Researcher: The target is an acyl carrier protein from Streptomyces, and the binder is a nanobody.

Target: MPEQEILDRLAELIREQTEFTGAITADTAFRRDLDMDSLSTVELISATERVFDVLIPYEELDDFGSVGELAGYVAKLRTG

Starting nanobody: QVQLQESGGGLVQAGGSLRLSCAASGSISGSHRTTWYRQAPGKQREWVATMFSNGILVYASSVEGRFTLSRDNAKNTVYLQMNSLKPEDTAVYYCNLRSSGAEYWGQGTQVTVSS

This is the structural model for those sequences.
């Protein structure tokens, strides 16, 4: 699955979870732009694991900075 | 405490190359990830690339294919090789390290790409 498709799907998950209606791009920051706290971020990451059928290591759950960073990580997990 | 020192910035012509270094000193406890950000005047800080603790490398689409992350574990240094530089790459580049809930930033290094 191309990384852009993963980013688009993540944007859908974010809008479902947060009701955010603005533009979501790779540079969109979870904390700065989406006002997500640690709990909300962990919930998104759990949904991401289910949607993409990946396991994100415990050490990485703590803080993805931006949507693009998470999308790129998921893309790599799916190809590896 | 961890201290980060960026280096390798400078003035370069479009199409040129620079190699940035992020040297970490002090004690790093456990797994860590290293991220490069950049910020041009009047713009928001922009994610550039991340080296995850498990060695996975991810890049922003604007730099993929041109920028490459690498690491020298003996020196606790992460490198960002920047090739095919464009004027829009002009920014202060910041190194960020996250480990066990702690976050560290370097002071930044200026990269200026002239046309």

Where is the site?

Modeller: It is a largely acidic surface, including target Glu59, Glu60, Asp63 and Glu69, with Phe64 and Tyr73 offering aromatic contact. Numbering is sequential along each chain, without an antibody scheme. All structures are predicted, and each binding outcome is computed from them, not measured.

Researcher: What do N54Y in CDR2 and G101L in CDR3 do?

Modeller: This mutant is expected to reduce affinity. Binder Asn54 hydrogen-bonds to target Tyr73, whereas tyrosine turns toward Pro57, Glu59 and Glu60. Binder position 101 makes no lasting contact either way, so losing the Tyr73 bond is a plausible cause.

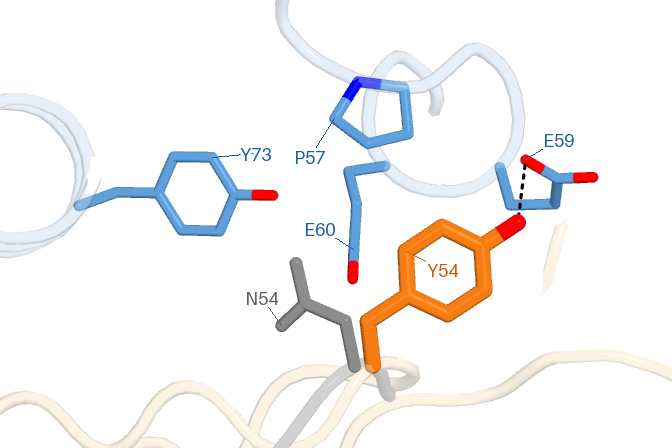
N54Y near target Pro57, Glu59, Glu60 and Tyr73, with the old side chain gray, the new orange and target residues blue. In every panel, a dashed line is a polar contact in that particular model; the text goes by what most predictions agree on, which may be fewer bonds.

Researcher: And R33L in CDR1 with R98Y?

Modeller: They are expected to reduce affinity sharply, leaving no reliable binding mode. Binder Arg33 forms a salt bridge with target Glu60, and Arg98 with Asp63. Removing both positive charges probably suits this acidic patch poorly.

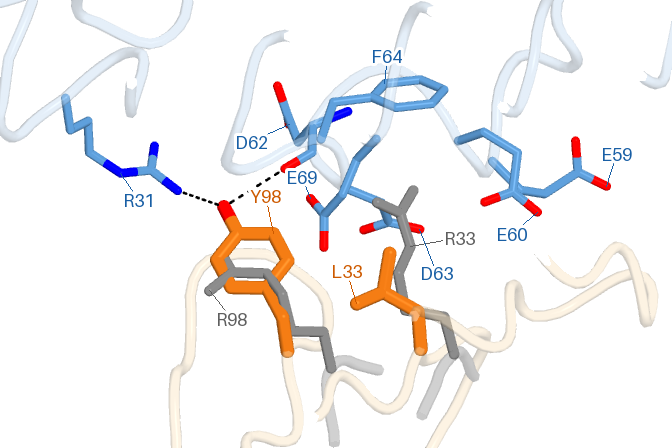
R33L and R98Y near target Glu60 and Asp63.

Researcher: What about V58F in CDR2?

Modeller: It is expected to reduce affinity greatly. Binder Val58 rests against target Gly72, where the helix allows a close approach. The mutant cannot be placed confidently, perhaps because the ring lacks room.

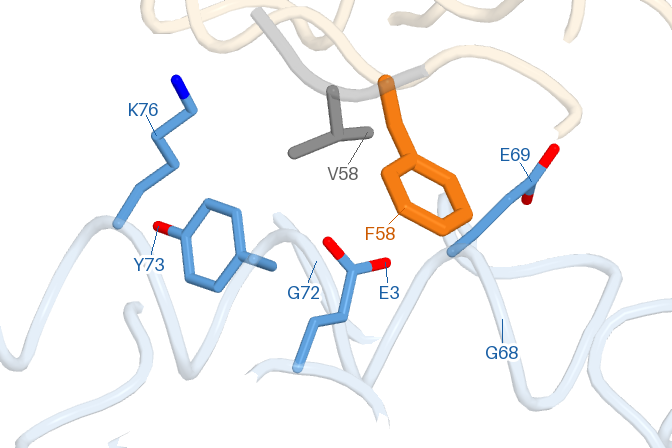
V58F near target Gly72 and Tyr73.

Researcher: How does T50V, also in CDR2, fare?

Modeller: This substitution is expected to reduce affinity steeply. Binder Thr50 touches and hydrogen-bonds to target Glu69. Valine is similar in size and lacks the hydroxyl, but with the mutant's placement uncertain, the cause stays open.

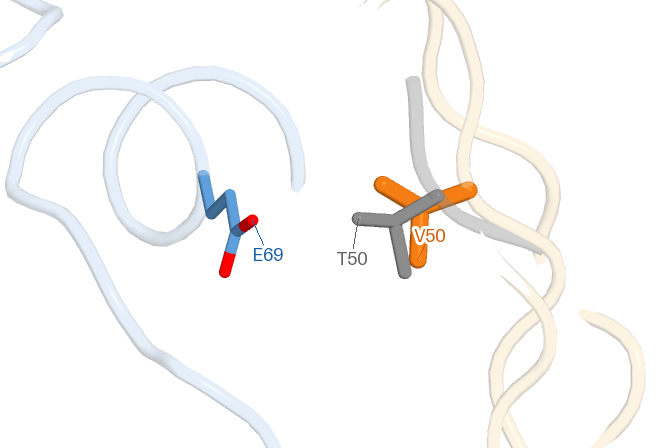
T50V beside target Glu69.

Researcher: Suppose R33N comes with F52N in CDR2?

Modeller: That is expected to reduce affinity greatly, and no dependable complex emerges. Besides losing its charge at 33, the binder loses a ring lying against target Glu60, Phe64, Glu69 and Tyr73. Either loss could be responsible.

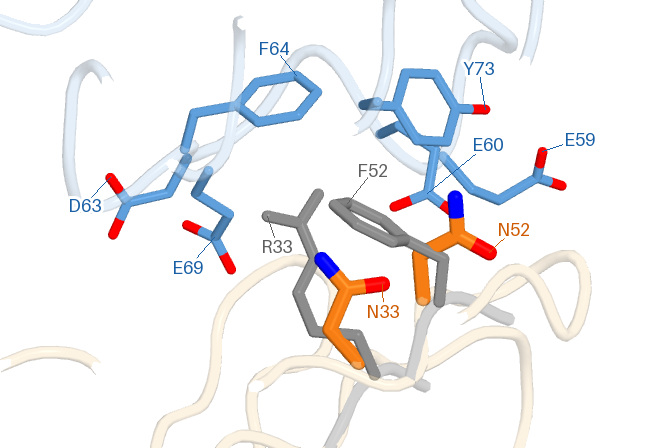
R33N and F52N, overlaid on the parent's pose, near target Glu60, Phe64, Glu69 and Tyr73.

Researcher: And F52Y alone?

Modeller: It is expected to reduce affinity sharply. The docking becomes uncertain with just an added hydroxyl, suggesting that binder Phe52 fits too snugly by target Phe64 and Tyr73 to accept one.

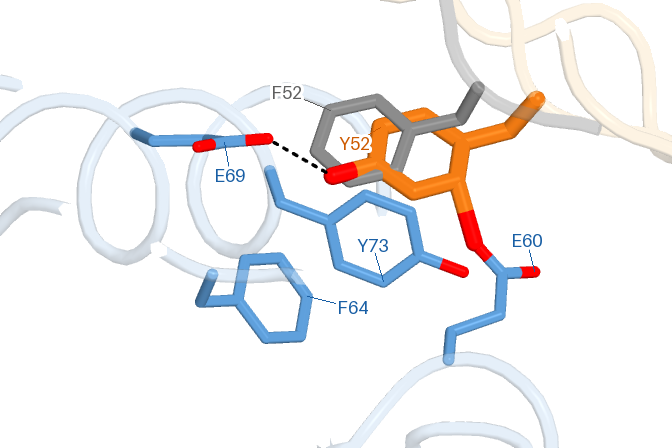
F52Y among target Glu60, Phe64, Glu69 and Tyr73.

Researcher: What of R33Y with I56V in CDR2?

Modeller: Together they are expected to reduce affinity greatly, without a credible pose. Tyrosine cannot form binder Arg33's salt bridge, and valine shortens a side chain that leans on target Tyr73 and Lys76. Their effects cannot be separated.

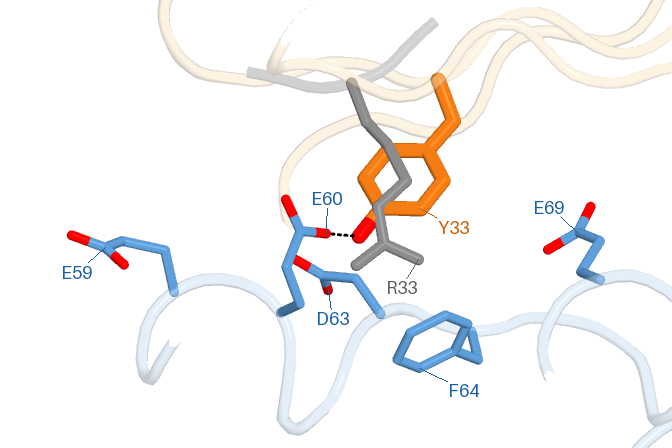
R33Y near target Glu60 and Asp63.

Researcher: How about S31K in CDR1, with T50D and Y59F in CDR2?

Modeller: The combination is expected to reduce affinity severely, and its placement is unreliable. In the parent sequence, Ser31 meets target Glu59 and Tyr59 only grazes target Glu3. The new Asp50 might repel target Glu69, though that is an inference.

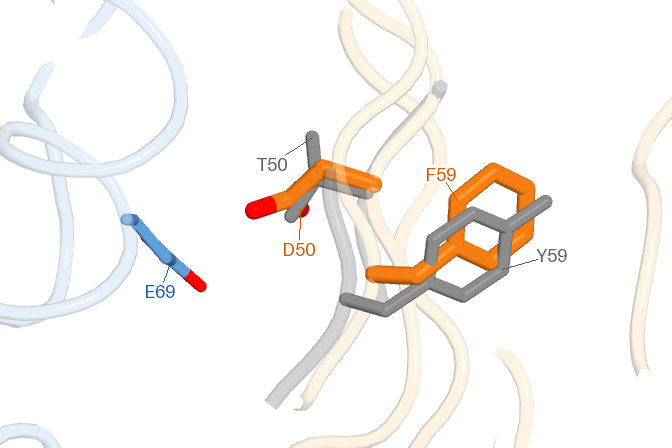
T50D and Y59F, with target Glu69.

Researcher: What happens with N54F and L57H in CDR2?

Modeller: They are expected to reduce affinity. Like tyrosine, binder Phe54 gives up target Tyr73 for Pro57, Glu59 and Glu60. Binder His57 gains a backbone hydrogen bond to target Lys76, but Arg33 loses its bonds to target Glu60, and framework Arg45 its bond to target Arg32.

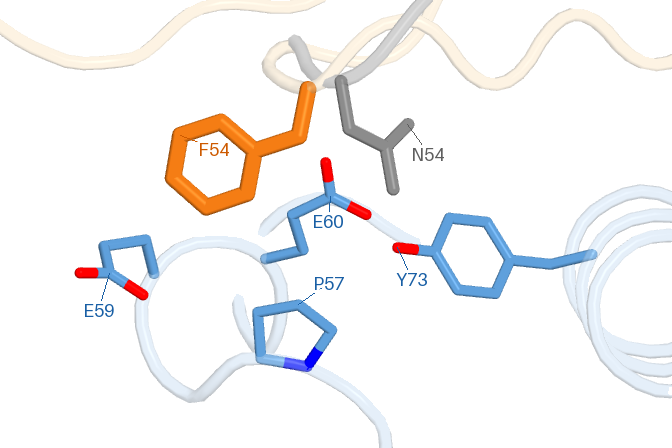
N54F near target Pro57, Glu59, Glu60 and Tyr73.

Researcher: And T35N in CDR1 with F52Y and S53N?

Modeller: This mutant is expected to reduce affinity greatly, with no settled pose. Binder Thr35 only brushes target Glu69, while Ser53 hydrogen-bonds to Glu60. F52Y does comparable damage alone, so little can be learned about the other substitutions.

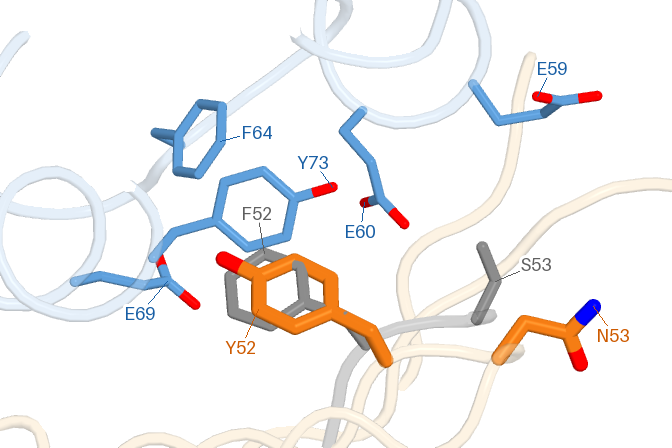
F52Y and S53N, overlaid on the parent's pose, near target Glu60, Phe64 and Tyr73.

Researcher: What do R33K and R98H give?

Modeller: They are expected to enhance affinity, and this becomes the parent sequence. Binder Lys33 keeps arginine's hydrogen bond to the backbone of target Asp63, but its salt bridge goes to Glu69 instead of Glu60. Binder His98 only skims target Asp62 and Asp63, giving up its predecessor's salt bridge. Keeping a positive charge at 33 may be what matters, though neither substitution is isolated.

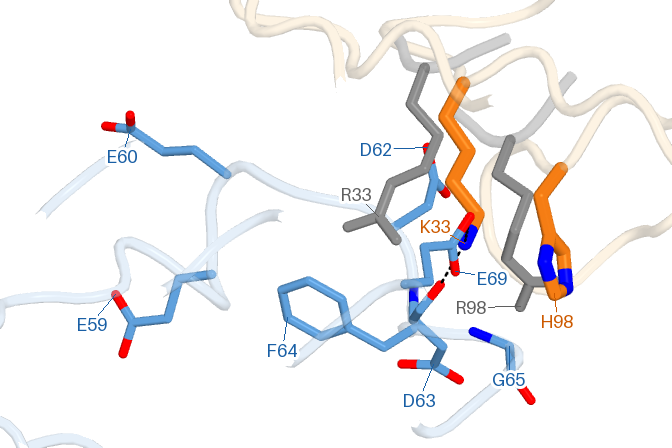
R33K and R98H near target Glu60, Asp62, Asp63 and Glu69.

Researcher: From there, what about T50P, L57P and Y59S?

Modeller: The set is expected to reduce affinity. Binder Pro50 retains only faint contact with target Glu69, Pro57 loses the backbone hydrogen bond that Leu57 now makes to target Lys76, and Ser59 stays marginal near target Glu3. Prolines also constrain the backbone, so the blame is hard to assign.

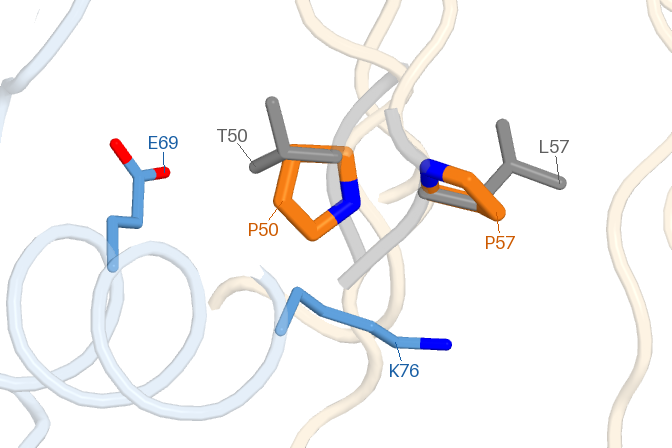
T50P and L57P near target Glu69 and Lys76.

Researcher: And S53K, N54D and H98S?

Modeller: These are expected to enhance affinity, and all are carried forward. Where binder Ser53 now only grazes target Glu60, lysine lies along Glu59 and Glu60, bonds to Glu59's backbone and forms a salt bridge with Asp63. Binder Asp54 keeps the hydrogen bond to target Tyr73, nestles against it and adds a backbone bond to Glu60, despite their like charges. Binder Ser98 hydrogen-bonds to target Asp63. Any of these could contribute.

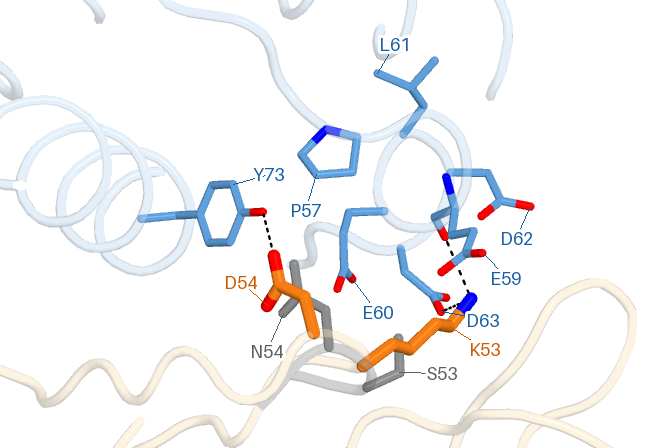
S53K and N54D near target Glu59, Glu60, Asp63 and Tyr73.

Researcher: What does T50P do alone in this parent sequence?

Modeller: It is expected to enhance affinity greatly, and is kept. Binder Pro50 still touches target Glu69, without threonine's hydrogen bond. Framework Gln44 gains a hydrogen bond to target Arg32, and Trp47 to the backbone of target Ala26, while binder Phe52 exchanges Glu69 contact for Asp63. Proline may reseat the binder in a way valine does not. The earlier proline mutant had other substitutions and a different parent, so either could explain the contrast.

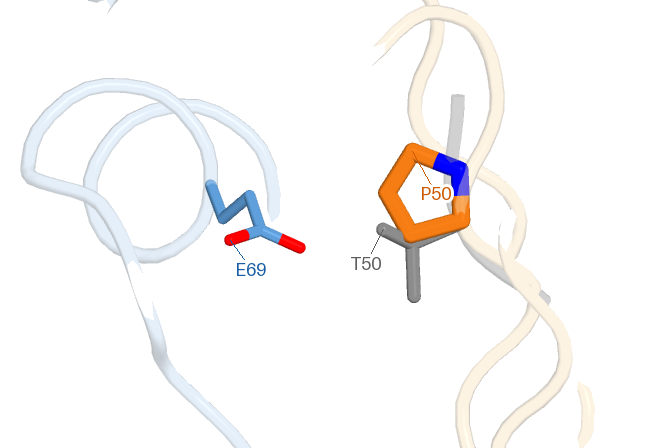
T50P beside target Glu69.

Researcher: How do D54G and I56F fare?

Modeller: They are expected to reduce affinity sharply. Binder Gly54 keeps the backbone bond to target Glu60 but loses Tyr73, while Phe56 meets target Tyr73, Lys76 and Leu77 just as isoleucine does. Binder Lys53 also loosens from target Glu59 and Glu60. The contacts point toward glycine, without clearing phenylalanine.

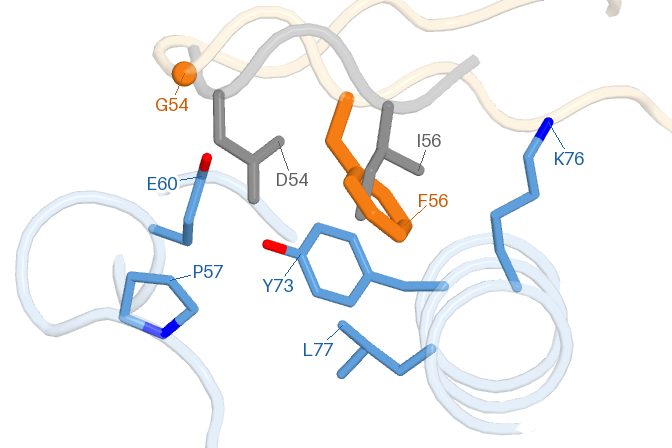
D54G and I56F near target Glu60, Tyr73, Lys76 and Leu77.

Researcher: And F52M?

Modeller: That is expected to reduce affinity greatly. Binder Met52 still reaches target Asp63, Phe64 and Tyr73, but both it and Lys53 stop resting against Glu60. A flexible chain probably fills this space less well than a flat ring.

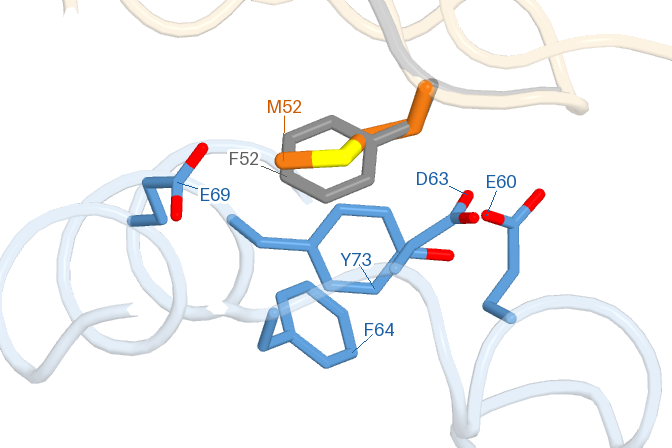
F52M among target Glu60, Asp63, Phe64 and Tyr73.

Researcher: What about the reversion D54N?

Modeller: It is expected to reduce affinity steeply. Binder Asn54 keeps the hydrogen bonds to target Glu60 and Tyr73 and removes the like-charge pairing, but loses the close fit against Tyr73. Aspartate may accept that tyrosine's hydrogen bond more strongly, though the contacts hardly explain so large an effect.

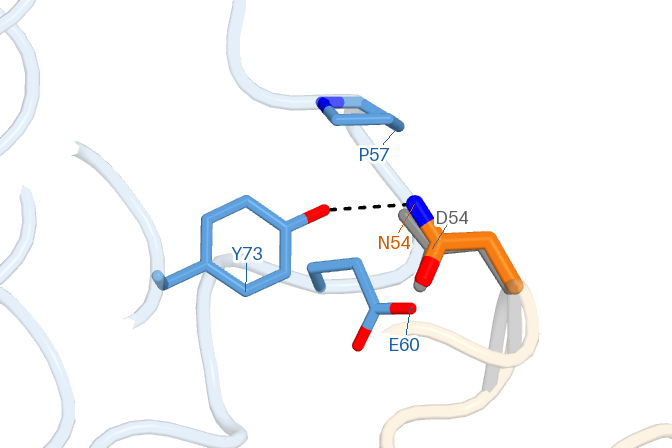
D54N near target Pro57, Glu60 and Tyr73.

Researcher: Which design is best overall?

Modeller: The one carrying R33K, T50P, S53K, N54D and R98S. It is expected to enhance affinity greatly over the start, and its interface is confidently predicted.

Final nanobody: QVQLQESGGGLVQAGGSLRLSCAASGSISGSHKTTWYRQAPGKQREWVAPMFKDGILVYASSVEGRFTLSRDNAKNTVYLQMNSLKPEDTAVYYCNLSSSGAEYWGQGTQVTVSS

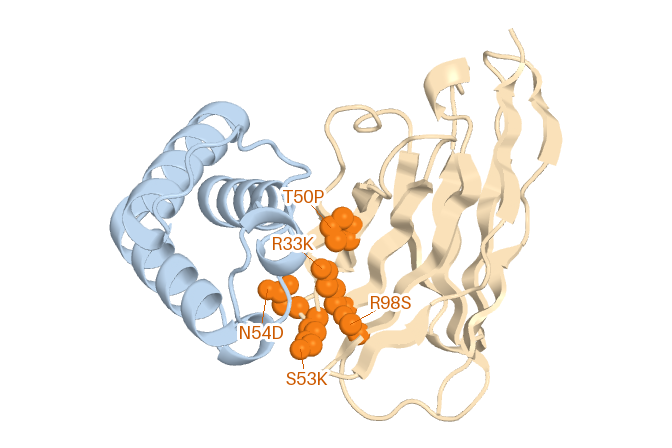
The whole final complex, target pale blue and binder pale orange, with side chains that differ from the start as orange spheres.

Researcher: So what does this target want from a binder?

Modeller: The predictions favor positive charge facing its acidic patch: binder Lys33 toward target Glu69, and Lys53 toward Asp62 and Asp63. They favor phenylalanine at binder 52 against target Phe64 and Tyr73, aspartate at 54 bonded to Tyr73, and, in this background, proline at 50. Binder Ile56 and Val58 supply aliphatic contact along the target helix, with framework Gln44 and Trp47 extending the interface, while position 98 needs no arginine.

They disfavor tyrosine or methionine at 52, valine at 50, bulk at 58 and reverting 54 to asparagine. Neutral residues at 33, and rings or glycine at 54, also look best avoided, although those appear only alongside other substitutions.